# Recognition of a mixed aromatic and charged surface on UU063

A surface that mixes aromatic rings with charged groups poses a double problem: a binder must cover the rings without stranding the charges away from water. Such a site on the uncharacterized protein UU063 of Ureaplasma parvum serovar 3 was the target of a 79-residue minibinder.

Target sequence: MSKKIKIYLAGPLFTLAEINDRKQQASLIRKTFKDELPNYELDLFNPIEVNDELGANAHKPNIFFYESDIKFIDQTDIAIIDIDNTDDGTMAEMGYFVALQKHVKPTLKIYILNTDWRVHKHRNEVLNKFLDGMILSHCQYFTNFTDLLNHLLIELKK

Starting binder: GIAAEIRRLIAEIMRLVAELLERLAGSENYIEQRNRKGVRLAEKHARDFERYLALGFDPEEIRLQAQLYLANLRHIRAQ

A model of the two together, with the target as the first chain:
Amino acid sequence: MSKKIKIYLAGPLFTLAEINDRKQQASLIRKTFKDELPNYELDLFNPIEVNDELGANAHKPNIFFYESDIKFIDQTDIAIIDIDNTDDGTMAEMGYFVALQKHVKPTLKIYILNTDWRVHKHRNEVLNKFLDGMILSHCQYFTNFTDLLNHLLIELKK
Amino acid sequence: GIAAEIRRLIAEIMRLVAELLERLAGSENYIEQRNRKGVRLAEKHARDFERYLALGFDPEEIRLQAQLYLANLRHIRAQ
């Protein structure tokens, strides 16, 4: 029997490198599910892919983008959040997922990816103490995507 | 040296930032608003690169970051 799983892929989308990271991450997730998890039906929400498709509708009000994303967020099974540069929209999404997990959906998994080049030596330049406490209390934390994917694979093969 | 190369990259970044912020001023288009945030991010990091050297960050990583931000600015300019 096929199991459905909704994965939300969050992260900053303002530079070519950030956009490429989100697209590469989505590609690797889809390949992993196809190759290693054929019993799952993956529904992967990657805002850059959705927003690029909507590019011709550039005049949409800001609330349209919020309402589009929040529909999927509310039904998410696994959130994968790249917190590089602590993008304000991404941090708002992280806070929302933590509240959702705490109060509504305790099975929601929140995986944090911190790819910031500064993190290994100067963590305090990168991560606010409150955000760090939230991550430590409610999330699984990774400094590279390969480790995150391996963890995801192990958890879903149980 | 690598510090001189980093300073040259900073100067080029800041020149492009000034050009692009002027060209993107008041943009309401989603793509242009996204690009303006990318330009602001390059500005933010470029202003800190010399401080990062003083803090003991790896100069090769700083050079790589400067090159990546410069490449993104050139991509935005070409649009």

However plausible, the structures and binding effects described here were computed, not measured.

## Helix 2 and the target loops

The first candidate, Tyr30→Thr, left predicted binding about the same and was not kept. In binder helix 2, tyrosine had hydrogen-bonded to target Asn51. Threonine bonded instead to the backbone of target Ala58 and still touched Phe65. Neighbouring binder residues gained contacts, but distant hydrogen bonds to target Lys121 and His122 disappeared, perhaps cancelling the benefit.

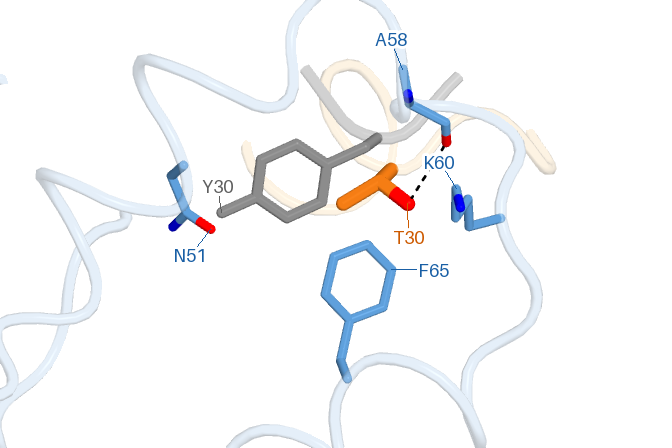
Tyr30→Thr, with the old side chain gray, the new one orange, and target Asn51, Ala58, Lys60 and Phe65 blue. Dashes in these pictures mark polar contacts in a single prediction; the description keeps to bonds found in a majority of the models.

Together, Tyr30→Arg, Phe57→Tyr and Asn72→Asp slightly improved the modelled interface, and this candidate became the current lead. Arg30 gave up target Asn51, lay along Glu53, Ala58 and Phe65, and hydrogen-bonded to Asn62 and the Lys60 backbone. The other two residues kept their predecessors' contacts. No single mutation could be credited.

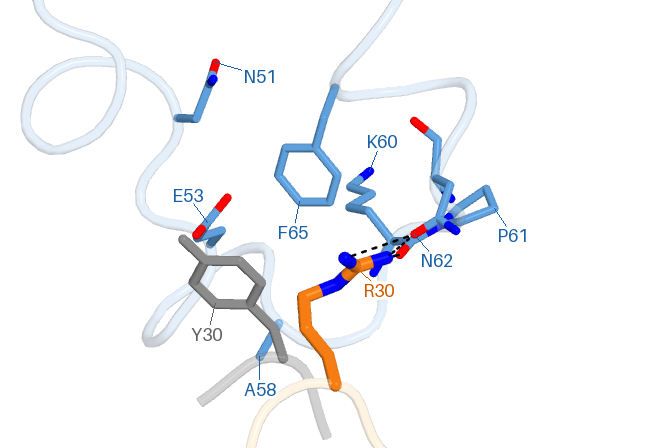
Tyr30→Arg among target Asn51, Glu53, Lys60, Asn62 and Phe65.

With Gly38→Val, predicted binding was stronger, and the mutation was retained. Glycine had made no steady contact from helix 2, whereas valine reached target Phe14. Covering part of that ring with a small hydrophobic group probably supplied the gain.

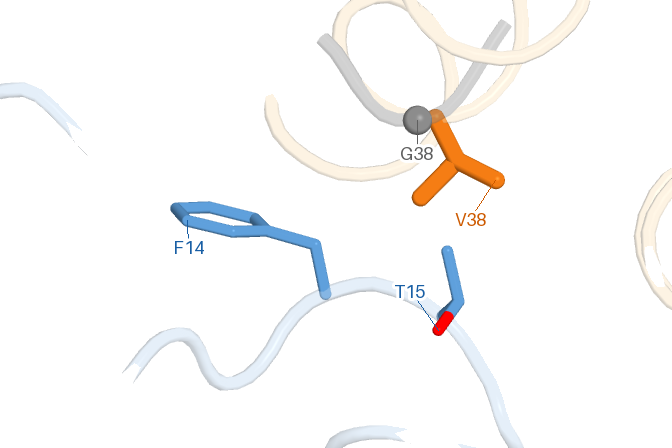
Gly38→Val beside target Phe14 and Thr15.

Ile31→Met slightly improved the modelled interface and joined the current lead. Methionine only grazed target Leu54, against which isoleucine had rested, so the local contacts did not explain the result. A new contact between binder Val38 and target Thr15 may have contributed.

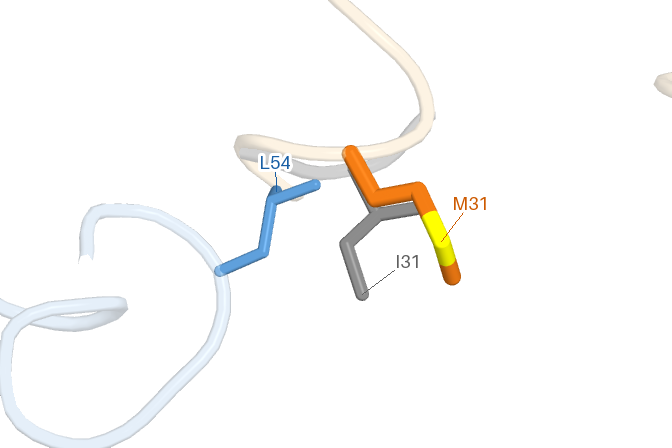
Ile31→Met near target Leu54.

## The binder loop and the Trp117 patch

Gly56→Trp made no appreciable difference to predicted binding, so glycine stayed. This loop position had only brushed target Lys121, and the indole now lay against His122 and Glu125. Binder Tyr57, however, lost target Trp117 and Arg118, suggesting that one patch of contact had been traded for another.

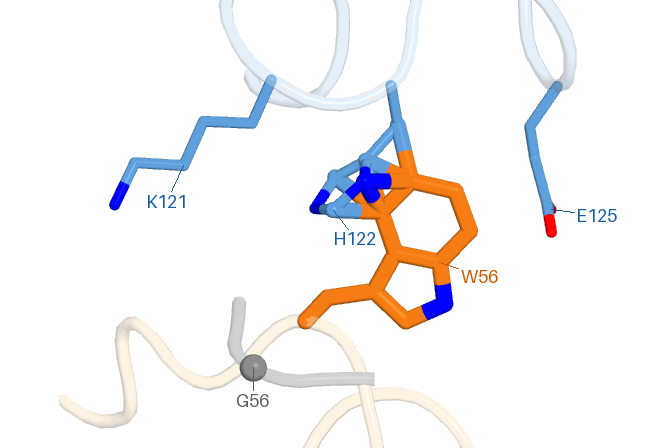
Gly56→Trp with target Lys121, His122 and Glu125.

The combination of Leu55→Glu, Tyr57→Phe and His75→Arg gave slightly stronger predicted binding and was carried forward. Position 55 remained at the margin of the interface. Phe57 kept target Trp117, Arg118 and His122 but not Lys121, while Arg75, in helix 3, met target Leu16 as histidine had. Binder Arg34 gained contact with target Glu53, but the source of the small benefit remained unresolved.

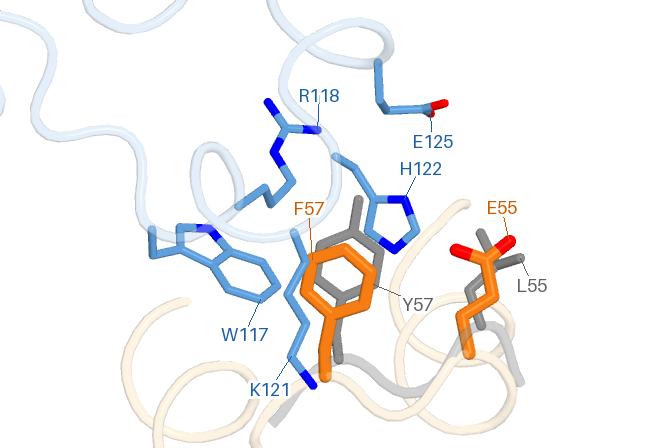
Tyr57→Phe and Leu55→Glu facing target Trp117, Arg118, Lys121, His122 and Glu125.

## Around target Glu53 and Phe65

Arg30→Met weakened predicted binding. Methionine preserved the contact with target Phe65 but lost Glu53 and the hydrogen bonds to Lys60 and Asn62. A flexible nonpolar chain apparently could not replace arginine's hydrogen-bonding tip.

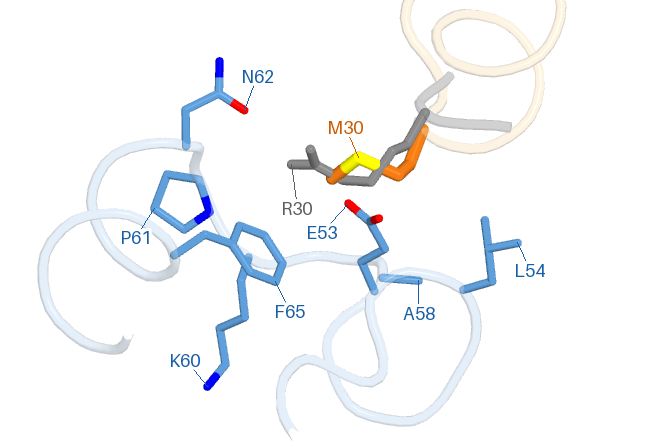
Arg30→Met near target Glu53, Lys60, Asn62 and Phe65.

When Arg30→Tyr, Glu60→Ala and Asp72→Glu were combined, the modelled interface deteriorated sharply. Tyrosine bonded to target Glu53 in place of Lys60 and Asn62, and binder Arg34 lost its salt bridge to that glutamate, possibly through competition. Binder position 60 had no steady contact in either form, and Glu72 kept the hydrogen bond to the target Leu16 backbone. The individual effects could not be separated.

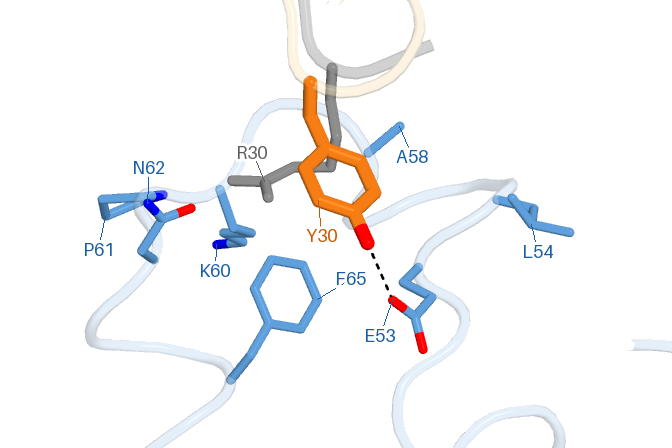
Arg30→Tyr with target Glu53, Ala58, Lys60 and Asn62.

Predicted binding was far weaker for the candidate bearing Arg30→Phe, Arg34→Leu and His45→Tyr. It could not be placed reliably on the target, so its contacts were unknown. In the current lead, Arg34 had paired with target Glu53 and bonded to the Leu13 backbone, while His45 had bonded to target Asn85. Replacing both along with Arg30 plausibly stripped helix 2 of too many polar anchors.

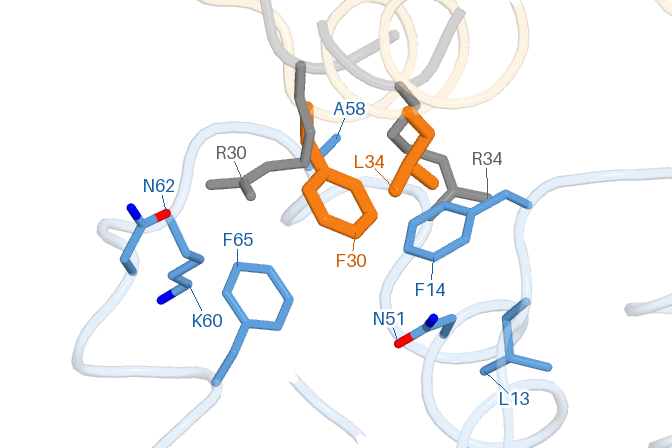
Arg30→Phe and Arg34→Leu with target Leu13, Phe14, Asn62 and Phe65.

## Helix 3 and target Leu16

Glu55→Ala, Glu61→Gln and Asp72→Asn together made predicted binding much weaker. Their own contacts changed little: position 55 stayed peripheral, Gln61 still touched target Trp117, and Asn72 retained target Thr15 and Leu16. Elsewhere, contacts were both gained and lost. Each mutation removed a negative charge, so the cause may have been electrostatic.

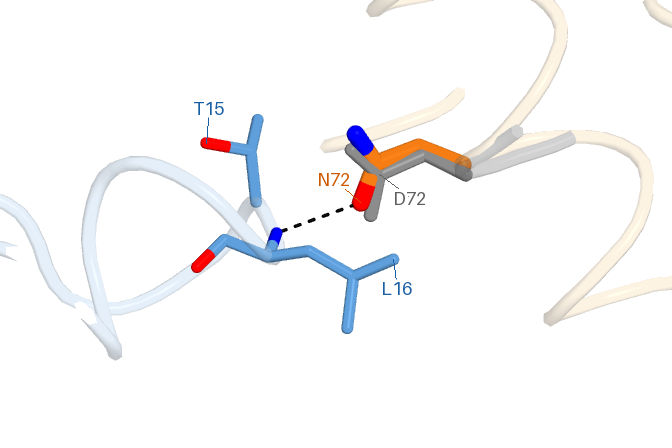
Asp72→Asn, from the combined mutations, beside target Thr15 and Leu16.

Made alone, Asp72→Asn also weakened predicted binding, though less severely. The hydrogen bond to the target Leu16 backbone survived, while binder Val38 lost target Thr15. Leu16 lay at the start of a helix, where exposed backbone NH groups generally favor a negative partner, and this could explain the advantage of aspartate over its neutral counterpart.

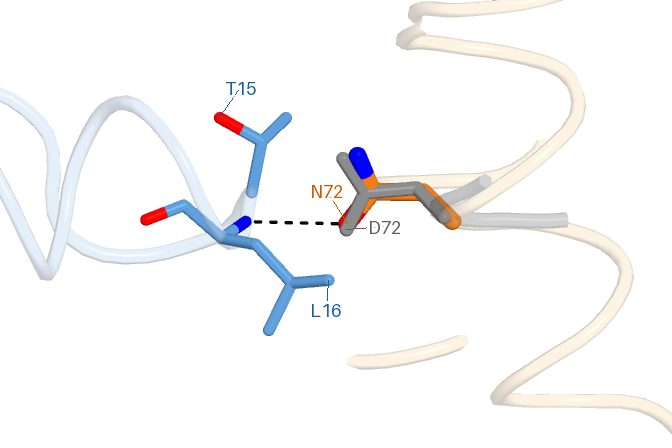
Asp72→Asn alone, with target Thr15 and Leu16.

The modelled interface deteriorated greatly with Arg51→His, Gly56→Gln and Asp72→His, and no dependable arrangement of the complex emerged. The original residues had supplied, respectively, a salt bridge to target Glu125, a backbone hydrogen bond to Lys121 and the bond to Leu16. Losing the carboxylate at position 72 may again have mattered, but its share was unknown.

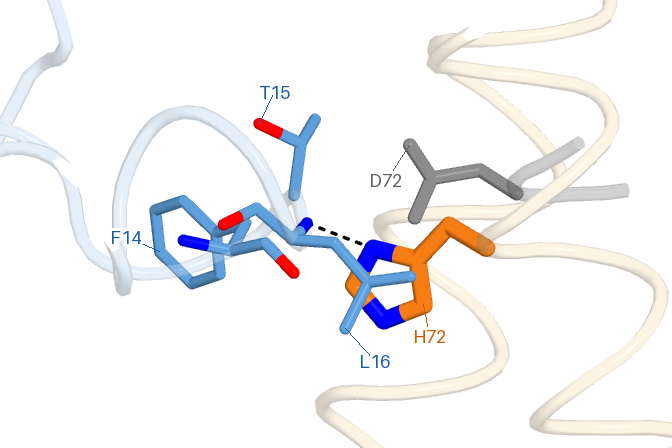
Asp72→His with target Phe14, Thr15 and Leu16.

## Along the face of helix 2

A candidate carrying Arg30→Pro, Phe49→Leu and Tyr69→Gly had far weaker predicted binding. Proline lost arginine's hydrogen bonds and merely skimmed target Ala58 and His59. Leu49 met target Trp117 more fully than phenylalanine had, while Gly69 gave up faint contacts with target Thr15 and Asn85. Proline and glycine can also destabilize helices, which may have added to the cost.

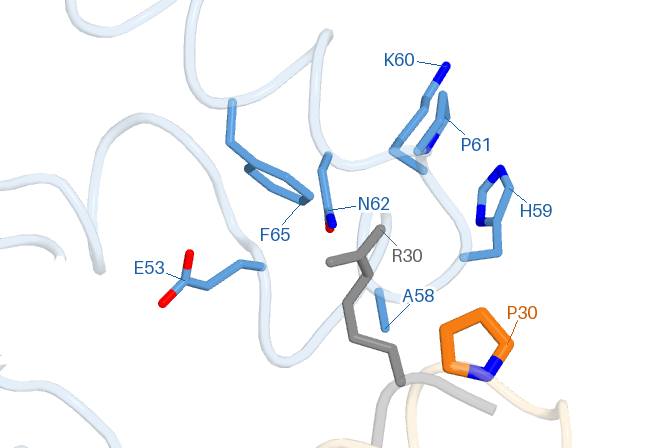
Arg30→Pro near target Glu53, Ala58, His59, Asn62 and Phe65.

Leu41→Arg caused the modelled interface to deteriorate. Arginine kept leucine's contact with target Asn85 and added salt bridges to Glu18 and Asp87, while binder Val38 lost target Thr15. The new ion pairs perhaps failed to repay the cost of removing water from their charges and disturbing nearby packing.

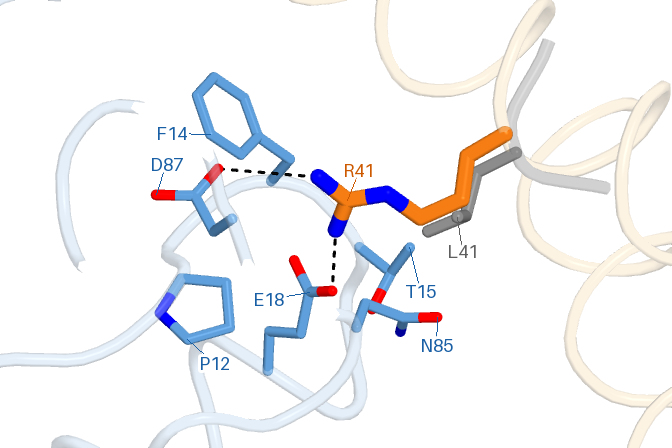
Leu41→Arg among target Thr15, Glu18, Asn85 and Asp87.

After Arg34→Tyr, Val38→Lys and Arg75→Met, predicted binding was much weaker. The binder's placement was too uncertain to assign new contacts. Likely liabilities included removing the salt bridge to target Glu53 and putting a charge where valine had covered target Phe14, although the change opposite Leu16 could also have contributed.

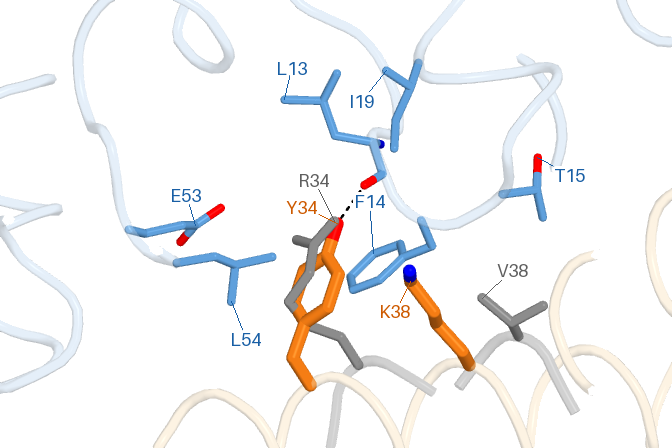
Arg34→Tyr and Val38→Lys with target Leu13, Phe14, Thr15 and Glu53.

Val38→Ala, His45→Gln and Phe57→Tyr brought a large deterioration in the modelled interface. Alanine reached target Phe14 but not Thr15, Gln45 preserved the bond to target Asn85, and Tyr57 exchanged target His122 for Lys121 and a hydrogen bond to Glu125. Binder Arg34 and Asp72 also lost their packing against target Phe14 and Leu16, respectively. A looser fit along that stretch was a possible cause, though no mutation was tested alone.

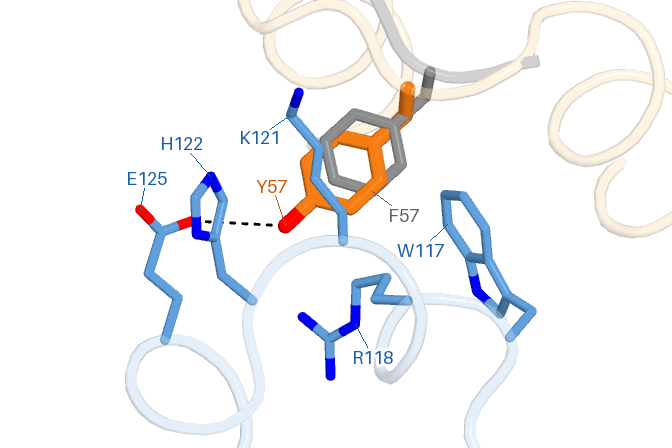
Phe57→Tyr facing target Trp117, Arg118, Lys121, His122 and Glu125.

## The whole interface

The best design was the sixth candidate, with far stronger predicted binding than the starting binder. It carried Tyr30→Arg, Ile31→Met, Gly38→Val, Leu55→Glu, Asn72→Asp and His75→Arg, and its interface was modelled with confidence.

Final binder: GIAAEIRRLIAEIMRLVAELLERLAGSENRMEQRNRKVVRLAEKHARDFERYLAEGFDPEEIRLQAQLYLADLRRIRAQ

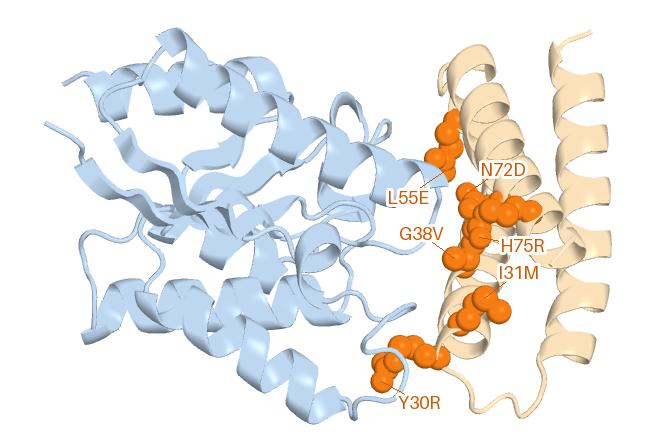
The final complex, with the target pale blue, the binder pale orange and the side chains that differ from the start as orange spheres.

The predictions favored arginines at binder positions 30 and 34, bonding to the target backbone and engaging Glu53, together with a compact hydrophobic valine at 38 against target Phe14 and Thr15. They preferred leucine to arginine at 41, aspartate to asparagine at 72 and, slightly, methionine to isoleucine at 31. Binder Tyr52 and Phe57 provided aromatic cover for target Trp117 and Arg118, while binder Lys37 paired with target Asp87 and Asp88, His45 with Asn85, and Arg51 with Glu125, although none of these roles was tested in isolation.

The predictions disfavored a nonpolar replacement for Arg30 and combinations that removed Arg34 or Val38. Added bulk at 56 and added salt bridges at 41 brought no predicted benefit, and in both cases an existing contact was lost.